Engineer: The target is a CarD family transcriptional regulator from Anaeroplasma.

Target sequence: MYNVGDIVIYTLYGICTIQEETMRVFNGADAKYFVLVPLSDAKTRITIPAENPIILSRLHTLMNQDEAKDIIERIPFLENMWIDNDNQRKRDFSDIVKSGDREKILQMMKSIYTHASTLKNKGRKLHVSDEQCMRDGEKLILDELSYVLGKDRLLLAEEIKLKFNIDKD

Starting nanobody sequence: EVQLVESGGGVVQPGGSLRLSCVASRIIISKNIVAWYRQTPGNQRDWLATITPAGLPNYADSVKGRFTVSRDNAKNTVYLQMNSLRPEDTALYYCRDANRQYWGQGTLVTVSS

Here is the predicted structure of the unmutated complex.
Amino acid sequence: MYNVGDIVIYTLYGICTIQEETMRVFNGADAKYFVLVPLSDAKTRITIPAENPIILSRLHTLMNQDEAKDIIERIPFLENMWIDNDNQRKRDFSDIVKSGDREKILQMMKSIYTHASTLKNKGRKLHVSDEQCMRDGEKLILDELSYVLGKDRLLLAEEIKLKFNIDKD
Amino acid sequence: EVQLVESGGGVVQPGGSLRLSCVASRIIISKNIVAWYRQTPGNQRDWLATITPAGLPNYADSVKGRFTVSRDNAKNTVYLQMNSLRPEDTALYYCRDANRQYWGQGTLVTVSS
């Protein structure tokens, strides 16, 4: 359950404060909305339906320091989840990004990274949708980890990529 | 029981300074993100500052340059140093553990001559 004053992550808008709760008429009935304001941009206001369970599932509280360190250390143990069927993969990766599930996002990112390496050997590039999911995942993961750990984004990105190359054997 | 306790509030003249403290009991906040808020009667709580476990601060524009958030993890304590206080800073000031979503009880700051 979320309340005014909460600090949350909301999809690709990043780290936000729930600044206010408002009532609006929607389809002839009053509905509760949250107004989110990103920490990085105090002039942006994002209004979301406060009682919609699908939208609420895309809100997350932040990790603490130990949780952030743990998820980085688990990266070498994430199994490849690449799906050869393009339409199924596009749907699944889009759902993973929308979910905000950090471990699944990292698993997706690792799978895309590994596949990109094989394509590079053939002079080929990722599909546009896979590149977008990778960029979206990077934003979500790096925004939170950089904020919680106090580490430079570029150094974190390199650390994560190094761990993508470590396979559990 | 789990408690965050703010202290250091009081009455001060315009231009004055106060240092607020947030101390946690029965939880460890040194690994957690802690934020400061204030509230005036009839209004929603306003975010002021956030500090990460590593000591990285962020500030709302309304207090940037005048307020400084800091932490002493060995004492399980977070501070808000408030300088150049103005009458509009009069409010009930709260700390919050943003990872566990606990609120303190608040400490009153009154800025008046």

Analyst: Every structure and binding effect described here is predicted by computation, not measured.

Engineer: With each chain numbered sequentially, the first trial makes N32S in the binder's CDR1, L56V in CDR2 and N99Q in CDR3. What happens?

Analyst: Together they are expected to reduce affinity greatly. In the starting design, our reference, binder Asn32 hydrogen-bonds to target Asn64, Leu56 rests on target Gly150, and Asn99 bonds to the backbone of target Leu62 and Met63. The variant has no reliable pose, so no single replacement can be blamed.

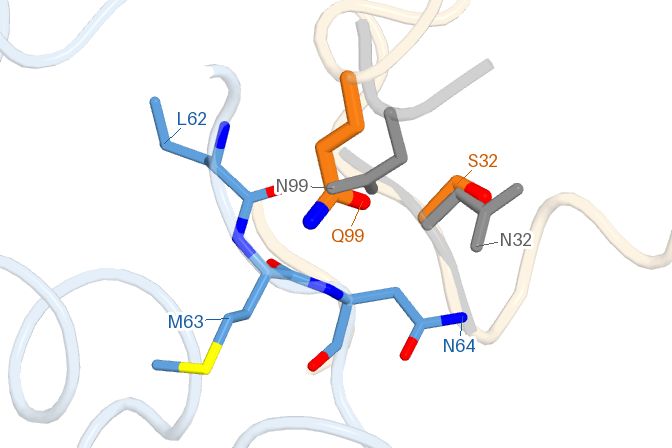
N99Q and N32S overlaid on the reference pose near target Leu62, Met63 and Asn64, with old side chains gray, new ones orange and target residues blue. Here and below, any dashes link polar atoms that lie close in one sampled model; the discussion ignores those that don't recur across predictions.

Engineer: What about N99Q with T52K in CDR2?

Analyst: This pair is also expected to reduce affinity sharply. Binder Thr52 lies against target Tyr147 in the reference, but the variant cannot be placed with confidence. Glutamine's extra carbon may spoil the backbone bonds made by binder Asn99, though the long, charged lysine could equally be responsible.

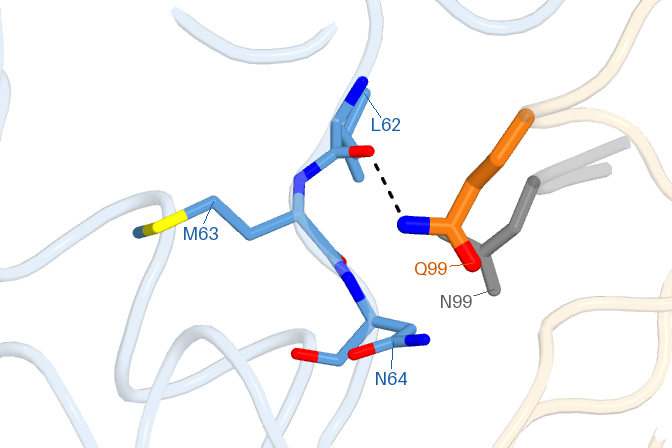
N99Q beside target Leu62, Met63 and Asn64.

Engineer: And N58S in CDR2, with N99H and Q101N in CDR3?

Analyst: These are expected to enhance affinity, and all three enter the reference. Binder Asn58 only grazes target Tyr147, whereas Ser58 packs and hydrogen-bonds with target Thr17. Binder His99 gives up the backbone bonds and lies against target Met63 and Asn64, while binder position 101 trades target Thr61 for a faint touch on target Asn3. The pose also shifts, so the credit cannot be divided.

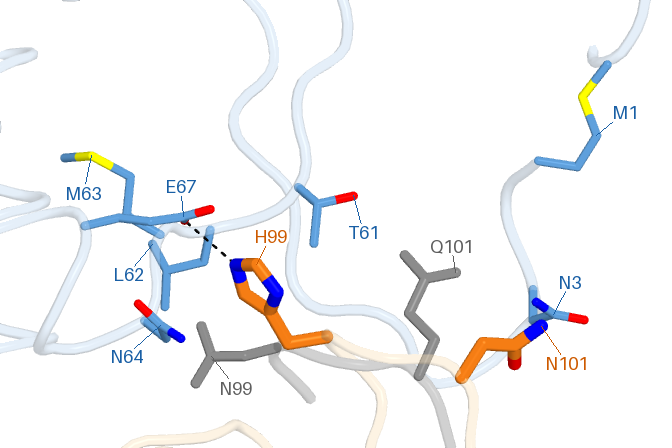
N99H and Q101N with target Met1, Asn3, Thr61 to Asn64 and Glu67.

Engineer: How do S30D, L56R and A98N fare, one in each CDR?

Analyst: They are expected to reduce affinity by a wide margin. In the reference, binder Ser30 and Ala98 just brush target Gln65 and Asp6 respectively, while binder Leu56 sits against target Tyr147. Replacing that leucine disturbs the firmest contact of the three, but there is no dependable pose to confirm it as the cause.

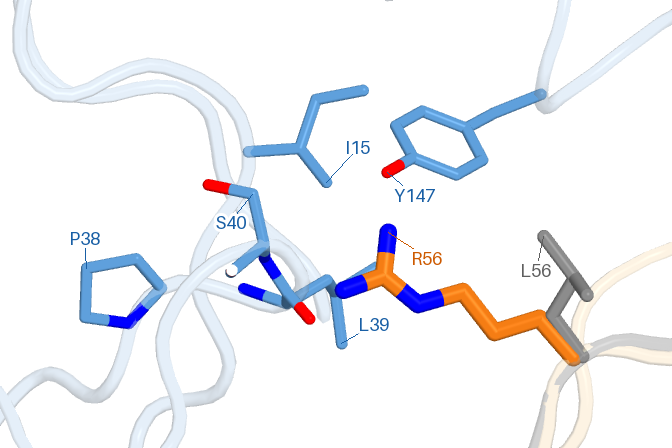
L56R overlaid on the reference pose near target Ile15, Pro38, Leu39, Ser40 and Tyr147.

Engineer: What does L56K do alone?

Analyst: By itself it is expected to reduce affinity greatly. No convincing pose remains once lysine replaces the leucine on target Tyr147. A plausible reading is that this spot suits leucine's nonpolar shape and accommodates a long, positive side chain poorly.

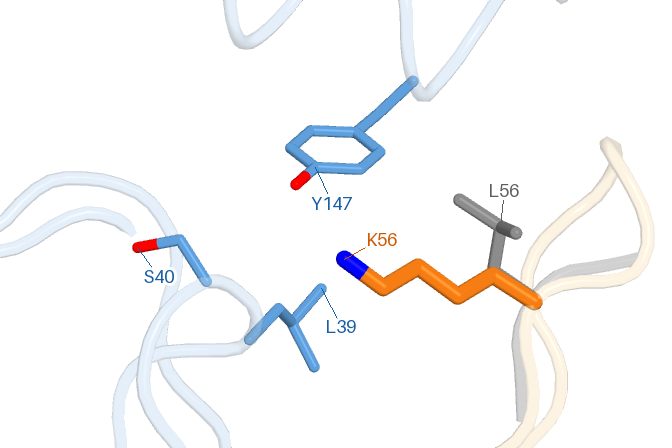
L56K overlaid on the reference pose near target Leu39, Ser40 and Tyr147.

Engineer: Suppose K31S in CDR1 accompanies the reversion S58N.

Analyst: That is expected to reduce affinity. Binder Lys31 forms a salt bridge with target Asp66; serine substitutes a hydrogen bond and keeps the backbone-to-backbone bond with target Gln65. Binder Asn58 still bonds to target Thr17 but no longer packs there. This trial alone cannot separate the two effects.

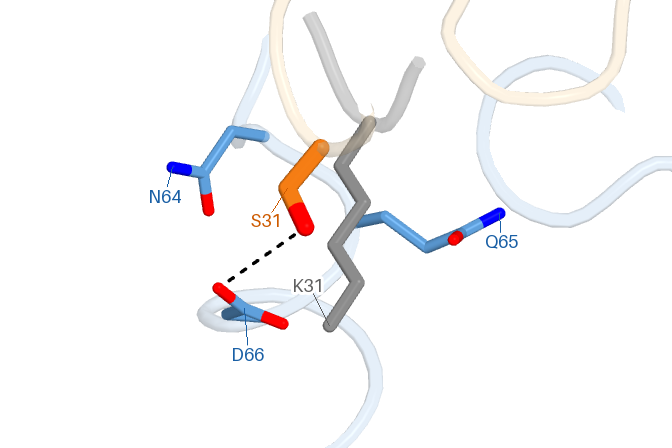
K31S with target Asn64, Gln65 and Asp66.

Engineer: And K31S on its own?

Analyst: Predicted affinity is about unchanged, and the reference keeps Lys31. Binder Ser31 again bonds to target Gln65 and Asp66, so the salt bridge seems replaceable by a neutral polar contact. That points to S58N in the previous trial, although the contacts do not show why, since packing on target Thr17 disappears here too.

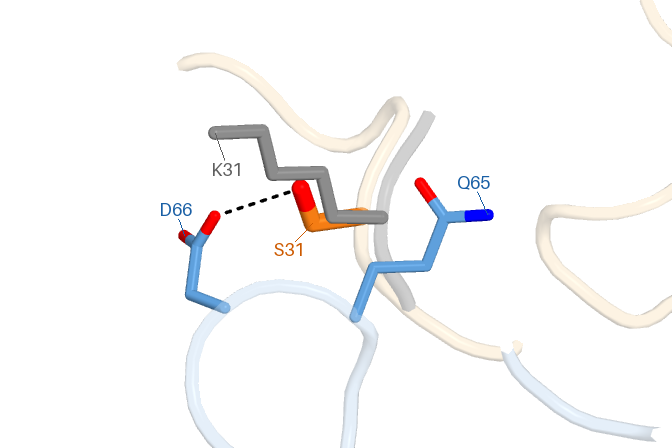
K31S with target Gln65 and Asp66.

Engineer: What comes of S58I?

Analyst: The replacement is expected to reduce affinity. Isoleucine finds nonpolar partners in target Ile7 and Leu39 but cannot make serine's hydrogen bond to target Thr17. Elsewhere, binder Ile33 leaves target Ile7, and binder Thr50 loses its bond to the backbone of target Gly5. In this setting the new packing apparently fails to repay those losses.

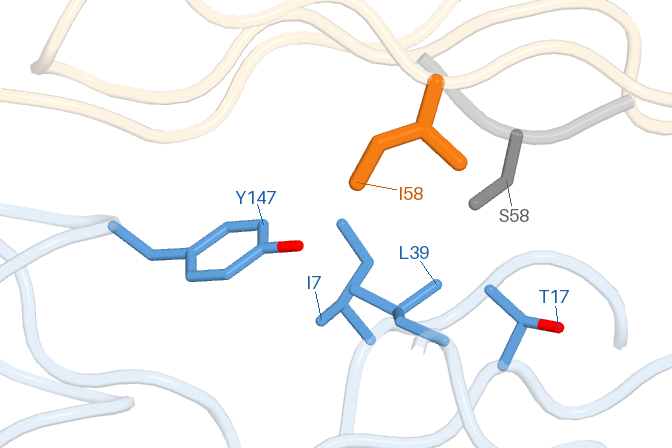
S58I among target Ile7, Thr17, Leu39 and Tyr147.

Engineer: How about K31L?

Analyst: Leucine there is expected to reduce affinity. It makes no lasting contact, so lysine's links to target Gln65 and Asp66 vanish, as does the neighbouring bond from binder Asn32 to target Asn64. Since serine is tolerated, the position probably needs a polar group to pair with the target's aspartate.

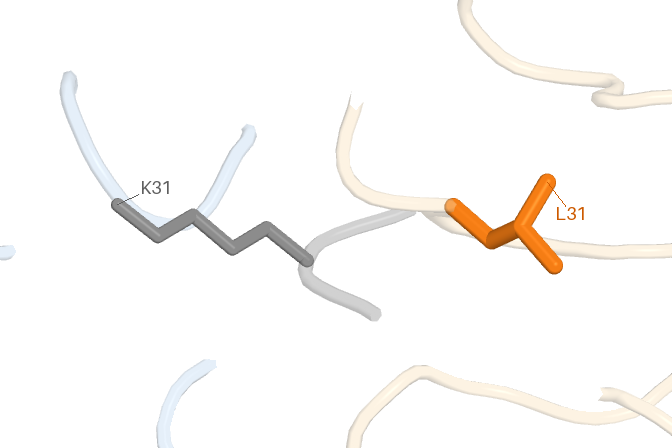
K31L, with the reference binder overlaid on the variant's pose.

Engineer: What follows from T52S with the reversion H99N?

Analyst: The pair is expected to enhance affinity, and both are carried forward. Binder Thr52 has only glancing contacts in the reference, whereas Ser52 packs against target Tyr147 and hydrogen-bonds to its backbone. Binder Asn99 regains a bond to the backbone of target Leu62, where histidine offered only packing nearby. Binder Ile33 and Pro53 add contacts with target Tyr147 and Val148, while binder Ser58 lets go of target Thr17. Either replacement, or both, could account for the gain.

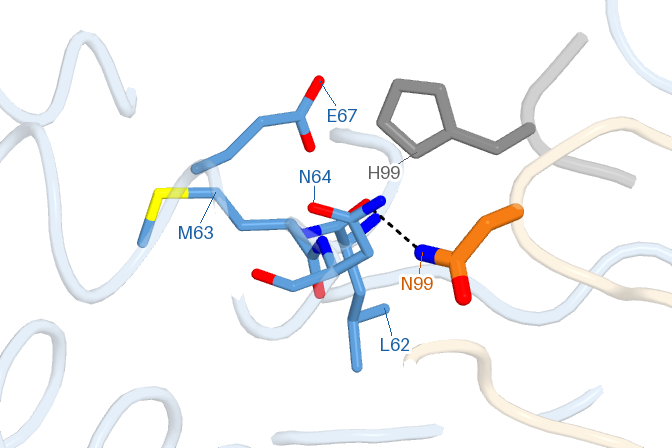
H99N with target Leu62, Met63, Asn64 and Glu67.

Engineer: And T50G in CDR2 together with N99D?

Analyst: They are expected to reduce affinity severely. No trustworthy pose emerges. Glycine removes the binder side chain that rests on target Ile7, and aspartate lacks the amide with which asparagine can donate a hydrogen bond to the backbone of target Leu62. Both are plausible costs, and neither is isolated.

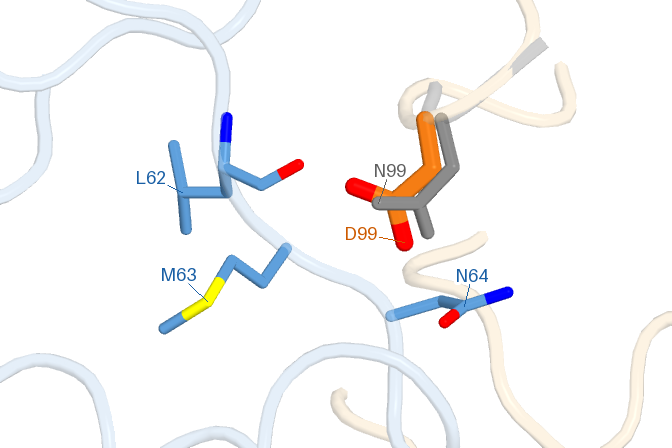
N99D overlaid on the reference pose near target Leu62, Met63 and Asn64.

Engineer: What does S58Y bring?

Analyst: It is expected to enhance affinity and joins the reference. Binder Ser58 by now hardly reaches target Leu39, while tyrosine spans target Leu39, Ser40 and Tyr147. The backbones of binder Ser52 and Leu56 also gain hydrogen bonds to target Tyr147. The broad ring seems to fill unused space and help seat CDR2.

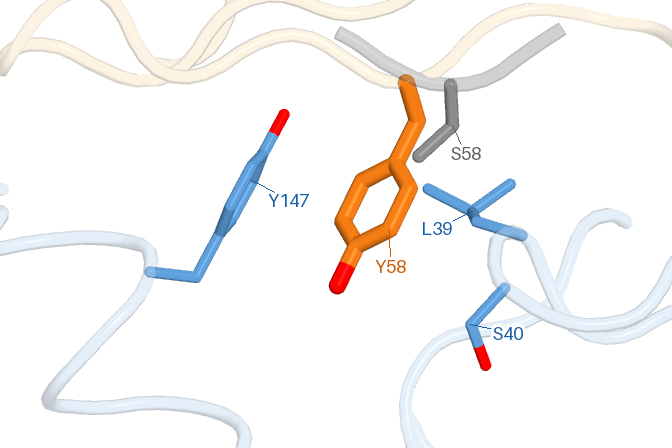
S58Y with target Leu39, Ser40 and Tyr147.

Engineer: Back in CDR1, what about N32R?

Analyst: Arginine is expected to reduce affinity drastically. Binder Asn32 hydrogen-bonds to target Asn64, and the variant has no reliable placement. Arginine may be too long for that close contact, or its positive charge may be unwelcome.

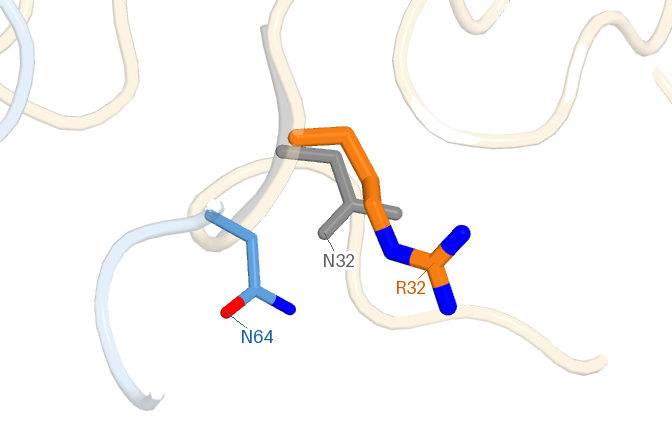
N32R overlaid on the reference pose near target Asn64.

Engineer: And N32D?

Analyst: It is expected to leave affinity much the same, so binder Asn32 stays. Aspartate is nearly the same shape and preserves the hydrogen bond to target Asn64. This suggests that a short hydrogen-bond acceptor serves here, whether neutral or negative.

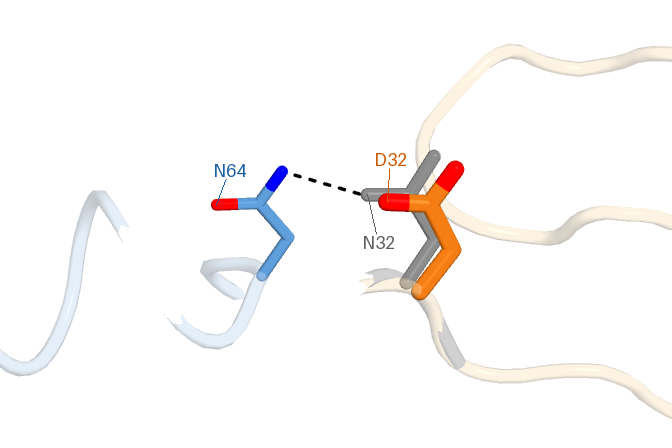
N32D beside target Asn64.

Engineer: How does Y58I with A98L compare?

Analyst: No clear change in affinity is expected, and neither is kept. Binder Ile58 holds target Leu39 and Tyr147 but misses Ser40, and binder Leu98 rests on target Ile7 as alanine does. Binder Trp47 gains contact with target Ile7, while binder Arg96 loses its bond to target Gly5. Gains and losses may cancel. Isoleucine at binder position 58 fared worse earlier, so its effect seems to depend on its surroundings.

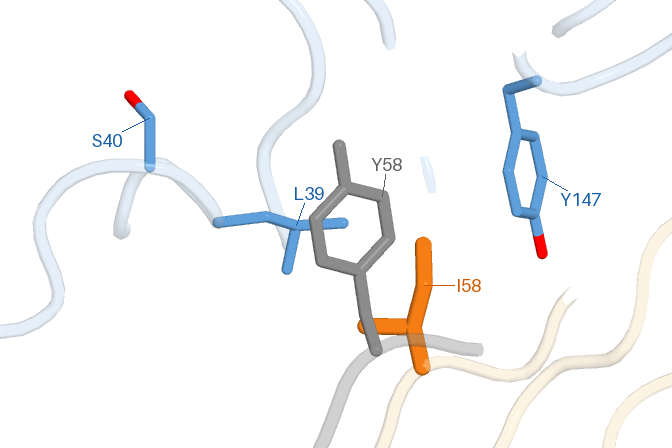
Y58I with target Leu39, Ser40 and Tyr147.

Engineer: What if A98L comes with A54G in CDR2?

Analyst: That combination is expected to reduce affinity greatly. Binder Ala54 skims target residues Tyr147 to Gly150, and glycine adds a backbone-to-backbone bond with target Val148. Binder Leu98 still meets target Ile7, and the contacts lost match the previous trial, so they do not explain the drop. Suspicion falls on glycine, which may loosen the loop, but it is not tested alone.

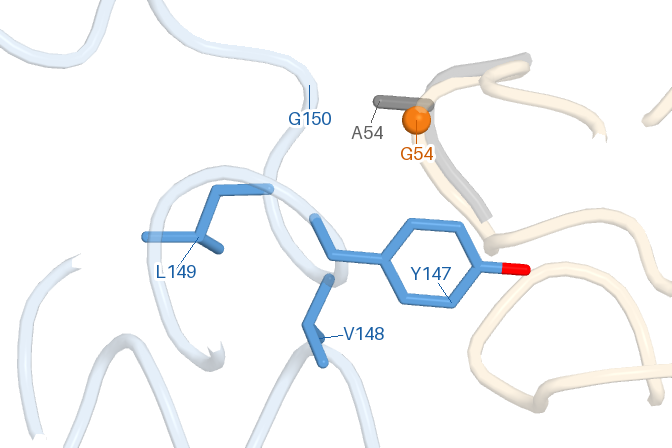
A54G with target Tyr147, Val148, Leu149 and Gly150.

Engineer: And A54G with Y58I?

Analyst: This too is expected to reduce affinity steeply. The binder adopts a different pose, in which its Gly54 has no stable partner and its Ile58 lies on target Val37 and Leu39, without tyrosine's contacts to target Ser40 and Tyr147. Because Y58I and A98L are tolerated together, the case against the shared glycine grows.

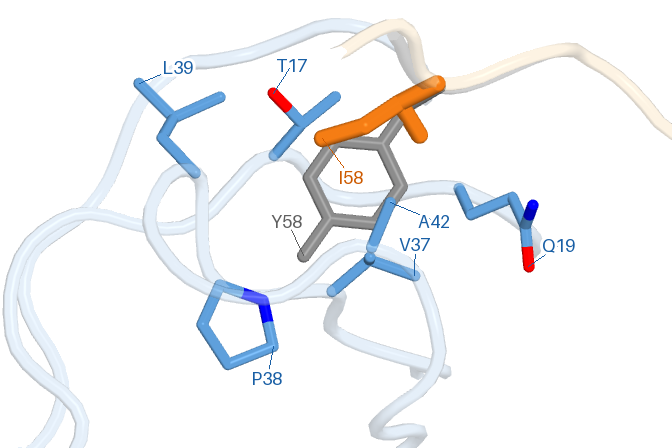
Y58I, with the reference overlaid on the variant's pose, near target Thr17, Gln19, Val37, Pro38, Leu39 and Ala42.

Engineer: What is the effect of A54L?

Analyst: It is expected to reduce affinity heavily. Leucine turns alanine's light touch into packing on target Gly150, but the pose shifts. In the binder's framework, Tyr37 moves its hydrogen bond from target Gly5 to Val4, and Trp47 loses target Thr17. The added bulk may push the binder out of register.

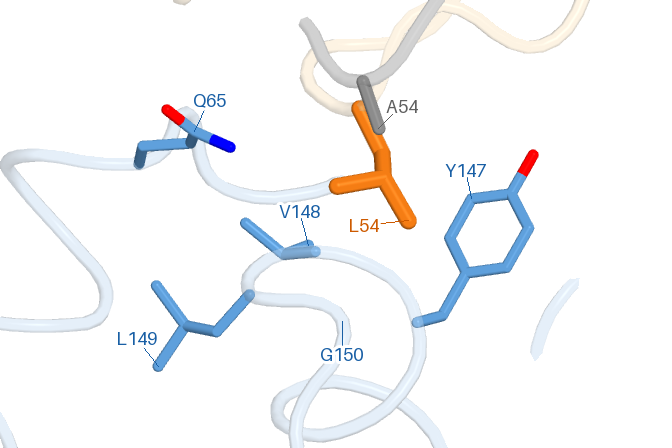
A54L, with the reference overlaid on the variant's pose, near target Gln65 and Tyr147 to Gly150.

Engineer: Which design comes out best overall?

Analyst: The one carrying T52S, N58Y and Q101N, with binder position 99 back to asparagine. It is expected to enhance affinity greatly over the start, and its interface is confidently predicted. Q101N is never isolated and has no steady contact in this design, so its contribution is unknown.

Final sequence: EVQLVESGGGVVQPGGSLRLSCVASRIIISKNIVAWYRQTPGNQRDWLATISPAGLPYYADSVKGRFTVSRDNAKNTVYLQMNSLRPEDTALYYCRDANRNYWGQGTLVTVSS

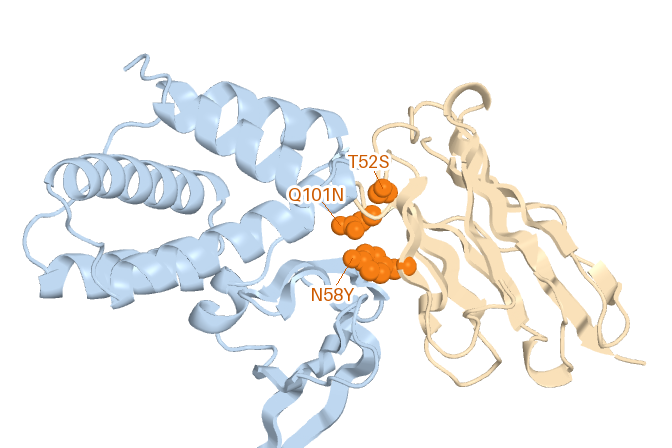
The whole final complex, with the target pale blue, the binder pale orange and side chains that differ from the start as orange spheres.

Engineer: So what does this target want from a binder?

Analyst: The predictions favor a CDR2 fitted closely around target Tyr147. On the binder, that means a small hydroxyl side chain at 52, alanine at 54, nonpolar leucine at 56, and a tyrosine at 58 that also covers target Leu39 and Ser40.

Along target Leu62 to Asp66, they mostly favor polar binder residues: lysine or serine at 31, asparagine or aspartate at 32, and asparagine at 99 to bond with the target's backbone. Binder Ile33, Tyr37, Trp47 and Pro53 add packing, and binder Arg96 forms a salt bridge with target Asp6, though no trial replaces these five.

The predictions argue against leucine at binder position 31 or 54, arginine at 32 and lysine at 56. Glycine at 50 or 54, lysine at 52, arginine at 56, and glutamine or aspartate at 99 also look unfavorable, but that evidence comes only from combined replacements.